Mutating a minibinder against the DjlA N-terminal domain-containing protein

The target was the bacterial co-chaperone DjlA N-terminal domain-containing protein.

Target sequence: MRIRTAIMTLFNVIALADGKVTEDEEKMIFDVLSTQFHISEQNLHSEFEKNLKQIQDNAPEMIKEAVFVLREECSAEEVKDVINLLKDLSLTDNNLDRREMMIIEMLEQLLATS

Starting binder sequence: NKKEELAKKLNFLLDLVAVMLMELGEEALEFAFNIIKKIYKEAKEFISKKEFVDDFLEAIKPYVSEKVYKKMKEKLEKYKEQ

Here is the predicted structure of the unmutated complex.
């Protein structure tokens, strides 16, 4: 549950910074989360909407908590897999936008082991 | 409307920079400064460099160590003059 919420938070961070979440991208992340964590799409939609509101109200705190969860509960390899998942889901036309690139670079710094 | 949307996106990016400075401290100073400059290049149609720098420094002050704040302020004050 904590890892699922952290991944959802980072995805929504990218979506809010770019202002684009396509239906295809949303479906891809929901398919991954429902498969990995055995949760219905209906419950994912509810969690997704709640997460978006929380980020809009408290983005720094939400990002800090998501980073903490992933650093504490995932291996370095699992963190790399999460970053690659976010890269794959953020691409809309095979090119990263400048703002998406900045976000991914910042997340890579935040998630690196100290 | 599009101008307002872009401003929201840039403010969100600055929030991420603030988190990076909180979590990584001095190790992230040079990287954060370079990102801040990239963000300002997109923001300059809406805000003066002085206002941009002053607003960012005020926003991070309660969240970062005094040492990190002073070093970032030194970099950004020089940037204002350019």
């Amino acid at each position: 549950m904590r890892i699922r919420t952290a991944i959802m938070t980072l995805f929504n961070v990218i979506a809010l910074a770019d202002g684009k979440v396509t239906e295809d991208e949303e479906k891809m992340i929901f398919d991954v989360l429902s498969t990995q964590f055995h949760i219905s799409e209906q419950n994912l939609h509810s969690e997704f909407e709640k997460n978006l509101k929380q980020i809009q109200d408290n983005a720094p705190e939400m990002i800090k908590e998501a980073v903490f969860v992933l650093r504490e509960e995932c291996s370095a390899e699992e963190v790399k897999d999460v970053i690659n998942l976010l890269k794959d889901l953020s691409l809309t036309d095979n090119n990263l936008d400048r703002r998406e690139m900045m976000i991914i670079e910042m997340l890579e710094q935040l998630l690196a082991t100290s | 409307n599009k101008k307002e949307e872009l401003a929201k996106k840039l403010n969100f990016l600055l929030d991420l920079v603030a988190v990076m400075l909180m979590e990584l401290g001095e190790e992230a100073l040079e990287f954060a400064f370079n990102i801040i400059k990239k963000i300002y290049k997109e923001a300059k149609e809406f805000i003066s460099k002085k206002e941009f720098v002053d607003d960012f420094l005020e926003a991070i002050k309660p969240y970062v160590s005094e040492k990190v704040y002073k070093k970032m302020k030194e970099k950004l004050e020089k940037y204002k003059e350019q």

All structures and binding effects described here were predicted by computer, and none was measured.

The first mutant carried Ile35Pro in the binder's second helix, where isoleucine had rested against the target's Met102 and Met106. Predicted binding was reduced, and no reliable bound structure emerged. Proline lacks a backbone amide hydrogen, so it probably disturbed the helix as well as removing hydrophobic bulk.

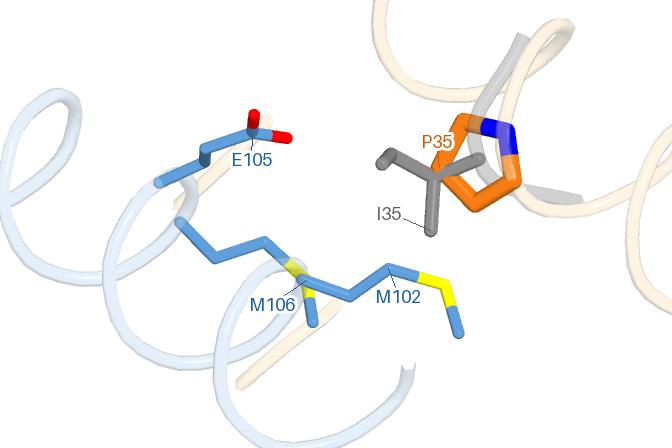
Ile35Pro laid onto the earlier design's pose, with the old side chain gray, the new one orange, and target Met102, Glu105 and Met106 blue. Each close-up shows one of several predicted models, with close polar atoms joined by dashes; the text counts only contacts that most of the models share.

Phe31Lys and Lys38Glu came together in the same helix. Phe31 had touched the target's Glu105, Met106 and Gln109, and Lys38 its Met102. Predicted binding was essentially unchanged, so the starting design stayed. Lys31 kept only Gln109, while Glu38 kept Met102 and formed a salt bridge with target Arg98. Better charge pairing may have offset lost aromatic packing.

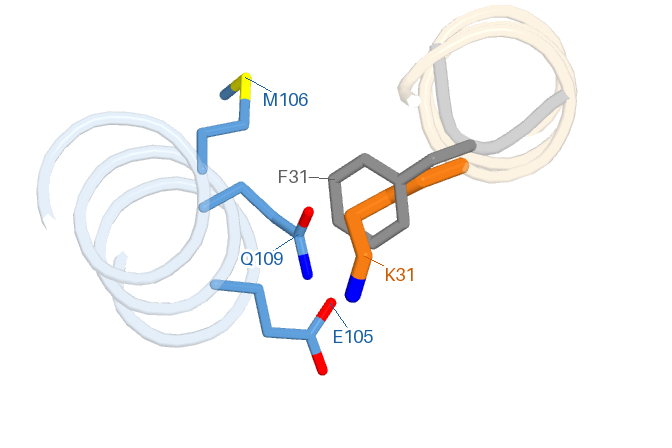
Phe31Lys beside target Glu105, Met106 and Gln109.

In the first helix, Asp15Glu was paired with Met20Gln. Asp15 had lain against the target's Pro60, and Met20 against its Met106, Gln109 and Leu110. The pair greatly reduced predicted binding and left the binder's placement uncertain. A polar amide in a largely greasy patch was a plausible cause, though this mutant alone could not separate the mutations.

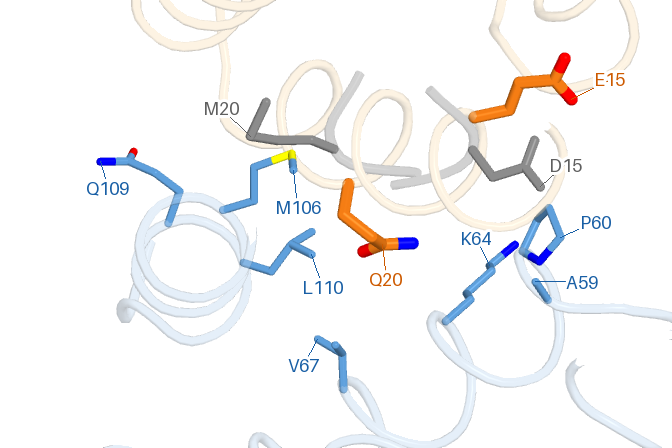
Met20Gln and Asp15Glu laid onto the earlier pose, with target Pro60, Met106, Gln109 and Leu110.

The next mutant combined Leu10Val and Val19Pro. Leu10 had only grazed the target's Arg99, whereas Val19 had sat on its Pro60 and Leu110. Predicted binding was sharply reduced, with no dependable model of the complex. A proline in the middle of the first helix likely distorted it, although Val10 may have contributed.

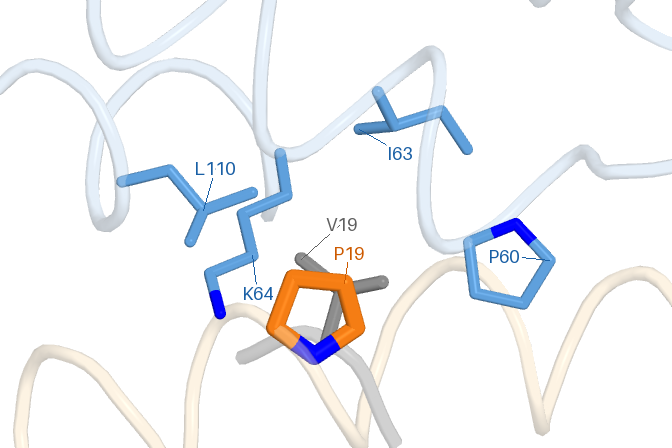
Val19Pro laid onto the earlier pose, near target Pro60, Ile63, Lys64 and Leu110.

Asp15Leu and Val19Tyr replaced two residues that had touched target Pro60, the valine also reaching target Leu110. This mutant had reduced predicted binding. Its contacts could not be read with confidence, but tyrosine may have been too bulky, or leucine poorly suited to the aspartate's site.

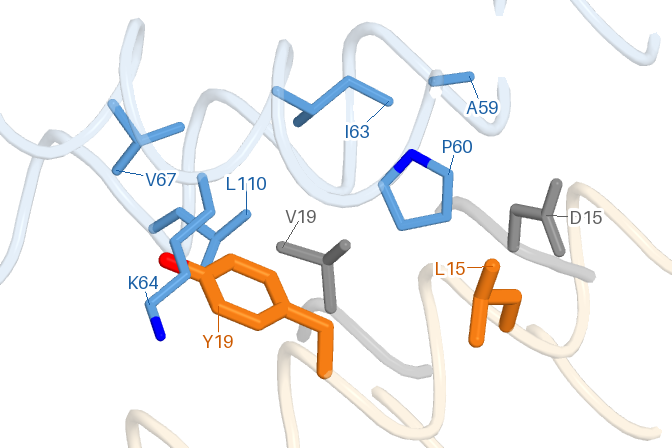
Val19Tyr and Asp15Leu around target Pro60, Ile63 and Leu110.

Asp15Glu was then made alone, lengthening the acid beside target Pro60 by one carbon. It left predicted binding about unchanged and was not kept. Glu15 merely brushed the target's Ala59 and Pro60. This tolerance suggested that Met20Gln had driven the loss when the two were combined.

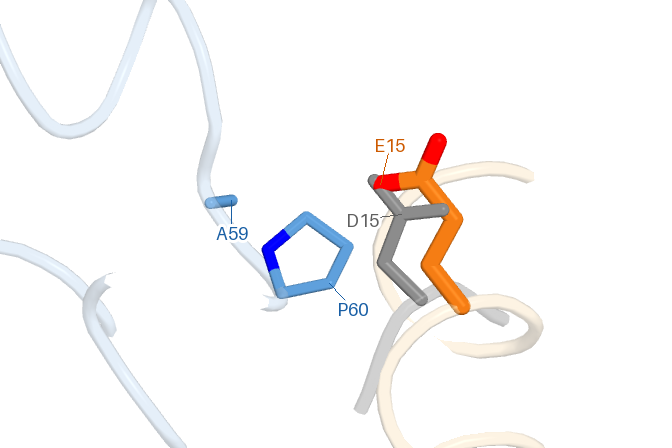
Asp15Glu next to target Ala59 and Pro60.

Phe12Lys and Phe31Ile removed two aromatic rings. Phe12 had contacted the target's Val13, Leu16, Ile55 and Ala59, and Phe31 its Glu105, Met106 and Gln109. Predicted binding was greatly reduced, and the binder could not be placed reliably. Burying a charge among nonpolar residues is costly, which may explain the result, as might weaker packing at position 31.

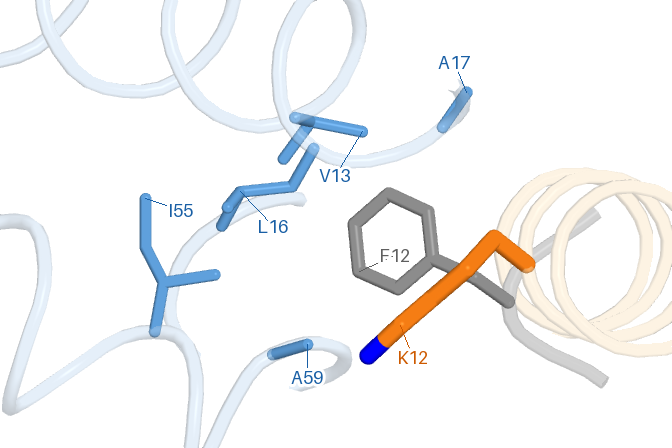
Phe12Lys among target Val13, Leu16, Ala17, Ile55 and Ala59.

Lys9Arg was made with Leu10Glu. Lys9 had touched the target's Ala17, Asp18 and Arg99, hydrogen bonding to the Asp18 backbone, while Leu10 had skimmed Arg99. The result was strongly reduced predicted binding, without a trustworthy pose. The bulkier arginine may have fitted badly beside the likewise positive Arg99, or position 10 may have needed a nonpolar side chain.

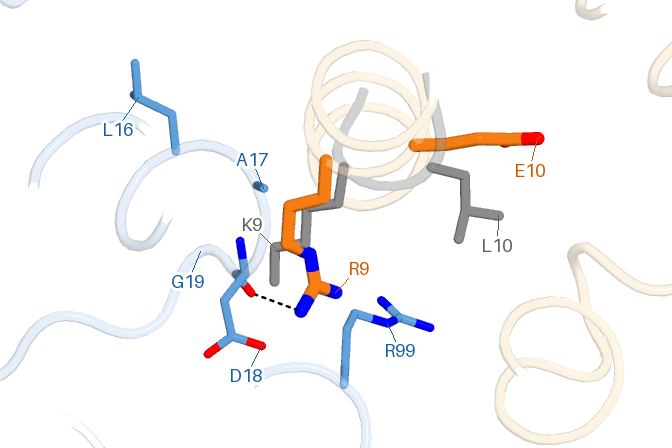
Lys9Arg and Leu10Glu near target Ala17, Asp18, Gly19 and Arg99.

Phe12Pro replaced the first-helix ring that had lain against the target's Val13, Leu16, Ile55 and Ala59. Predicted binding was greatly improved, and this became the best design so far, the parent of the mutants that followed. Pro12 touched target Leu16 and Ala17. Nearby, binder Lys9, Leu10 and Leu13 gained packing against target Gly19, Arg99 and Met102, respectively. Being compact and nonpolar, unlike the lysine tried earlier, proline may have let this stretch settle closer to the target, outweighing its usual cost in a helix.

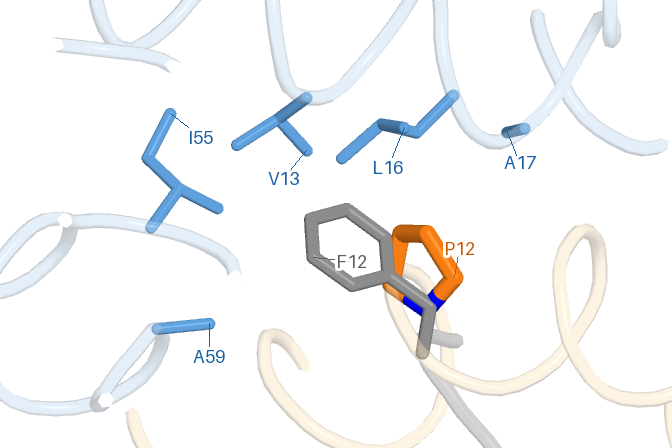
Phe12Pro with target Val13, Leu16, Ala17, Ile55 and Ala59.

Glu42Pro changed a second-helix residue that had leaned on target Arg99 and formed a salt bridge with it. Predicted binding was severely reduced, and no clear binding mode remained. Proline could not supply the negative charge and probably strained the helix too.

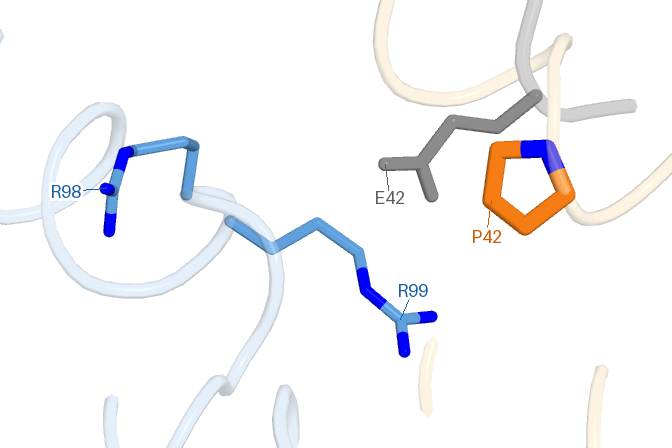
Glu42Pro opposite target Arg98 and Arg99.

Met20Gln was next made by itself, where methionine had met the target's Met106, Gln109 and Leu110. It greatly reduced predicted binding. Gln20 still reached Met106 and Leu110 and even hydrogen bonded to Gln109. That bond apparently did not repay the cost of stripping water from an amide and setting it against hydrophobic side chains.

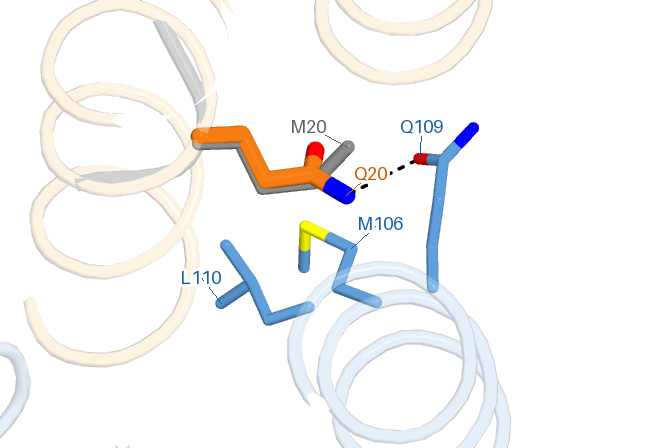
Met20Gln beside target Met106, Gln109 and Leu110.

Leu13Met and Lys38Met followed. Leu13 had nestled against the target's Arg99, Met102 and Ile103, and Lys38 against Met102. Together they left predicted binding much reduced. Met13 kept the same partners and Met38 added target Arg98, while binder Leu10 lost its contact with Arg99. These modest changes did not explain so large a drop or identify the responsible mutation.

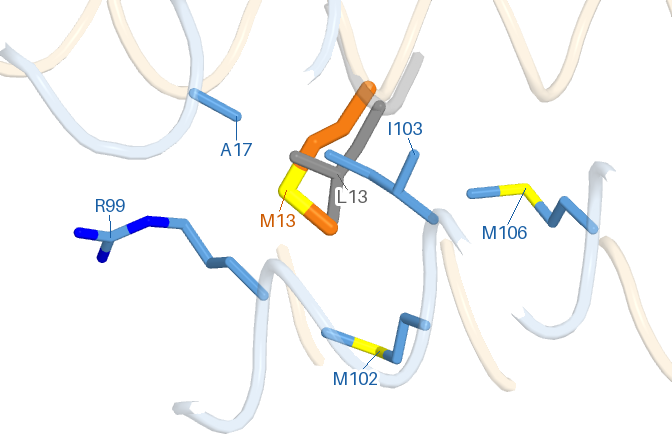
Leu13Met among target Arg99, Met102 and Ile103.

Glu23Met removed a first-helix acid that had rested on the target's Lys64 and Leu110. Predicted binding was reduced by a large margin. Met23 kept Leu110 but exchanged Lys64 for target Val67, and binder Leu24 lost touch with target Gln109. Attraction to the positive lysine probably mattered more here than added hydrophobic surface.

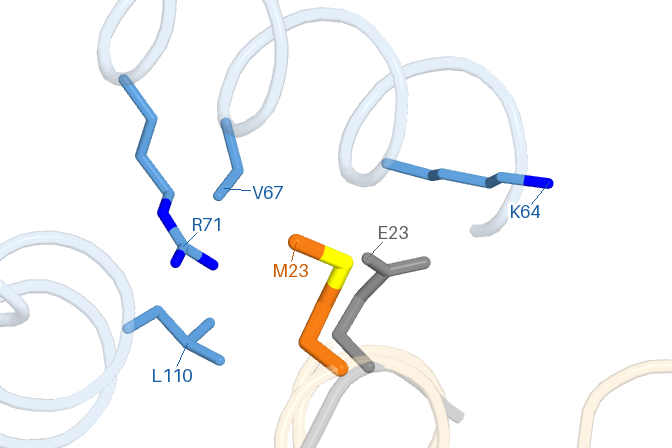
Glu23Met near target Lys64, Val67, Arg71 and Leu110.

Leu24Ala shortened a side chain that had reached the target's Gln109 and Leu110. Reduced predicted binding followed. Ala24 made no lasting contact with the target, and binder Leu16 parted from target Leu107. Alanine was presumably too short to cover this edge of the hydrophobic patch.

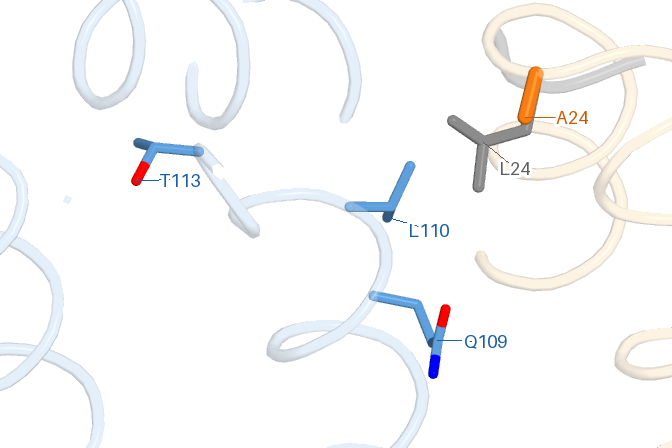
Leu24Ala facing target Gln109, Leu110 and Thr113.

Ile35Leu swapped the residue on target Met102 and Met106 for its isomer. Predicted binding was reduced. Leu35 touched both methionines, but binder Leu16 again lost target Leu107. Moving the side chain's branch point may have shifted the packing, suggesting that shape counted here alongside hydrophobicity.

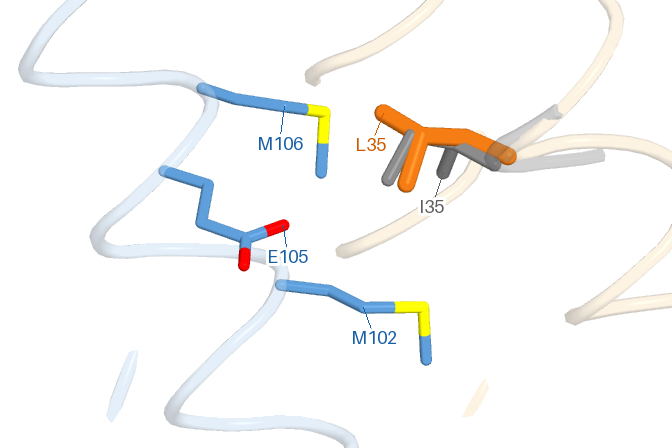
Ile35Leu against target Met102, Glu105 and Met106.

Leu13Arg altered the leucine lying against the target's Arg99, Met102 and Ile103. This mutation sharply reduced predicted binding. Arg13 retained those neighbours, but binder Lys9 lost its packing on target Ala17, Gly19 and Arg99. A long, positive side chain probably suited neither the nonpolar surface nor the nearby arginine.

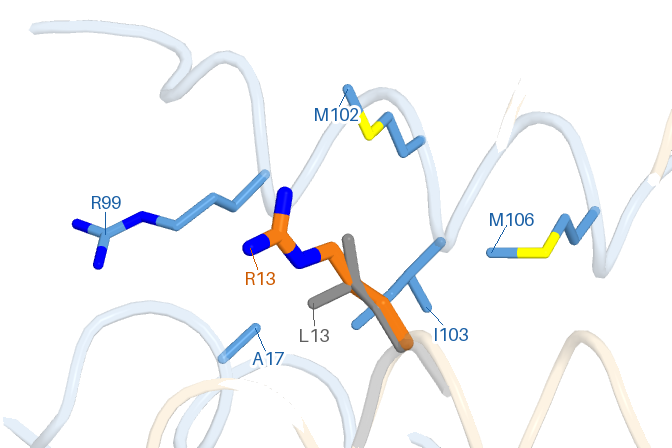
Leu13Arg with target Ala17, Arg99, Met102 and Ile103.

Glu23Phe put a ring where glutamate had touched the target's Lys64 and Leu110. Predicted binding was reduced, though less than with methionine. Phe23 kept both partners and spread onto target Val67, Phe68 and Arg71, while binder Leu16 lost target Ile63. The broader packing seemed to compensate only partly for the missing negative charge.

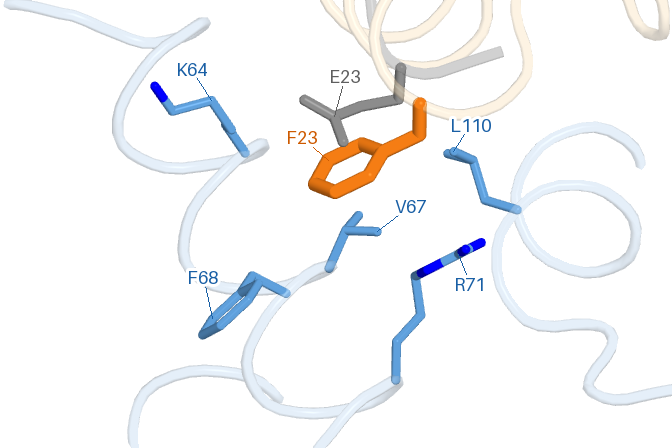
Glu23Phe alongside target Lys64, Val67, Phe68, Arg71 and Leu110.

Lys38Glu was combined with Ala59Tyr. Lys38 had touched target Met102, and the binder's Ala59, in its third helix, had made no consistent target contact. Predicted binding was improved, and both mutations were kept. Glu38 stayed on Met102 and formed a salt bridge with target Arg98, while Tyr59 lightly brushed target Pro60. The salt bridge offered a plausible explanation, but neither mutation was tested alone, so the credit could not be assigned.

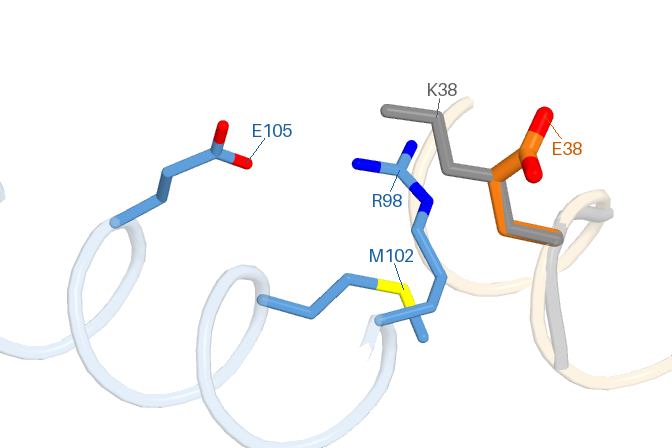
Lys38Glu near target Arg98, Met102 and Glu105.

The best design overall thus carried Phe12Pro, Lys38Glu and Ala59Tyr. Its predicted binding was greatly improved over the start, and its interface was modelled with confidence.

Final binder sequence: NKKEELAKKLNPLLDLVAVMLMELGEEALEFAFNIIKEIYKEAKEFISKKEFVDDFLEYIKPYVSEKVYKKMKEKLEKYKEQ

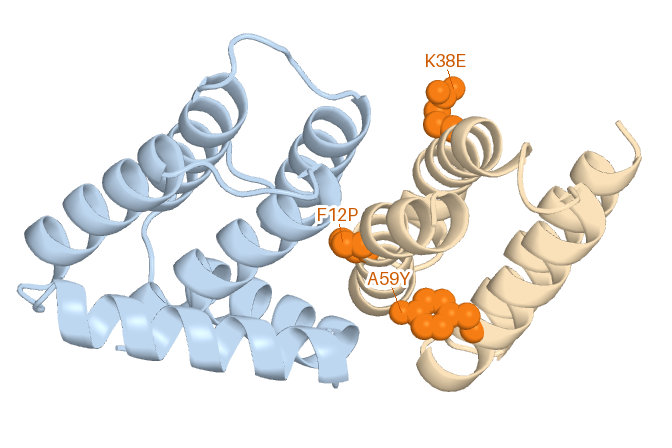
The whole final complex, with the target pale blue, the binder pale orange, and side chains that differ from the start as orange spheres.

The predictions favored a hydrophobic binder face covering the target's Ile63, Met102, Ile103, Met106 and Leu110. Binder Leu13, Met20, Leu24 and Ile35 each outperformed the replacements tried, while Leu16, Val17, Val19 and Phe31 completed that face without being tested singly. At binder position 12, compact proline was preferred to phenylalanine.

Around this core, the predictions favored acids facing the target's positive residues: binder Glu23 with Lys64, Glu42 with Arg99 and, less certainly, Glu38 with Arg98. They disfavored a positive charge at binder position 13, a polar amide at 20, nonpolar replacements at 23 and a shortened side chain at 24. Proline's predicted benefit was specific to position 12, since mutants carrying it at 19, 35 or 42 all fared worse.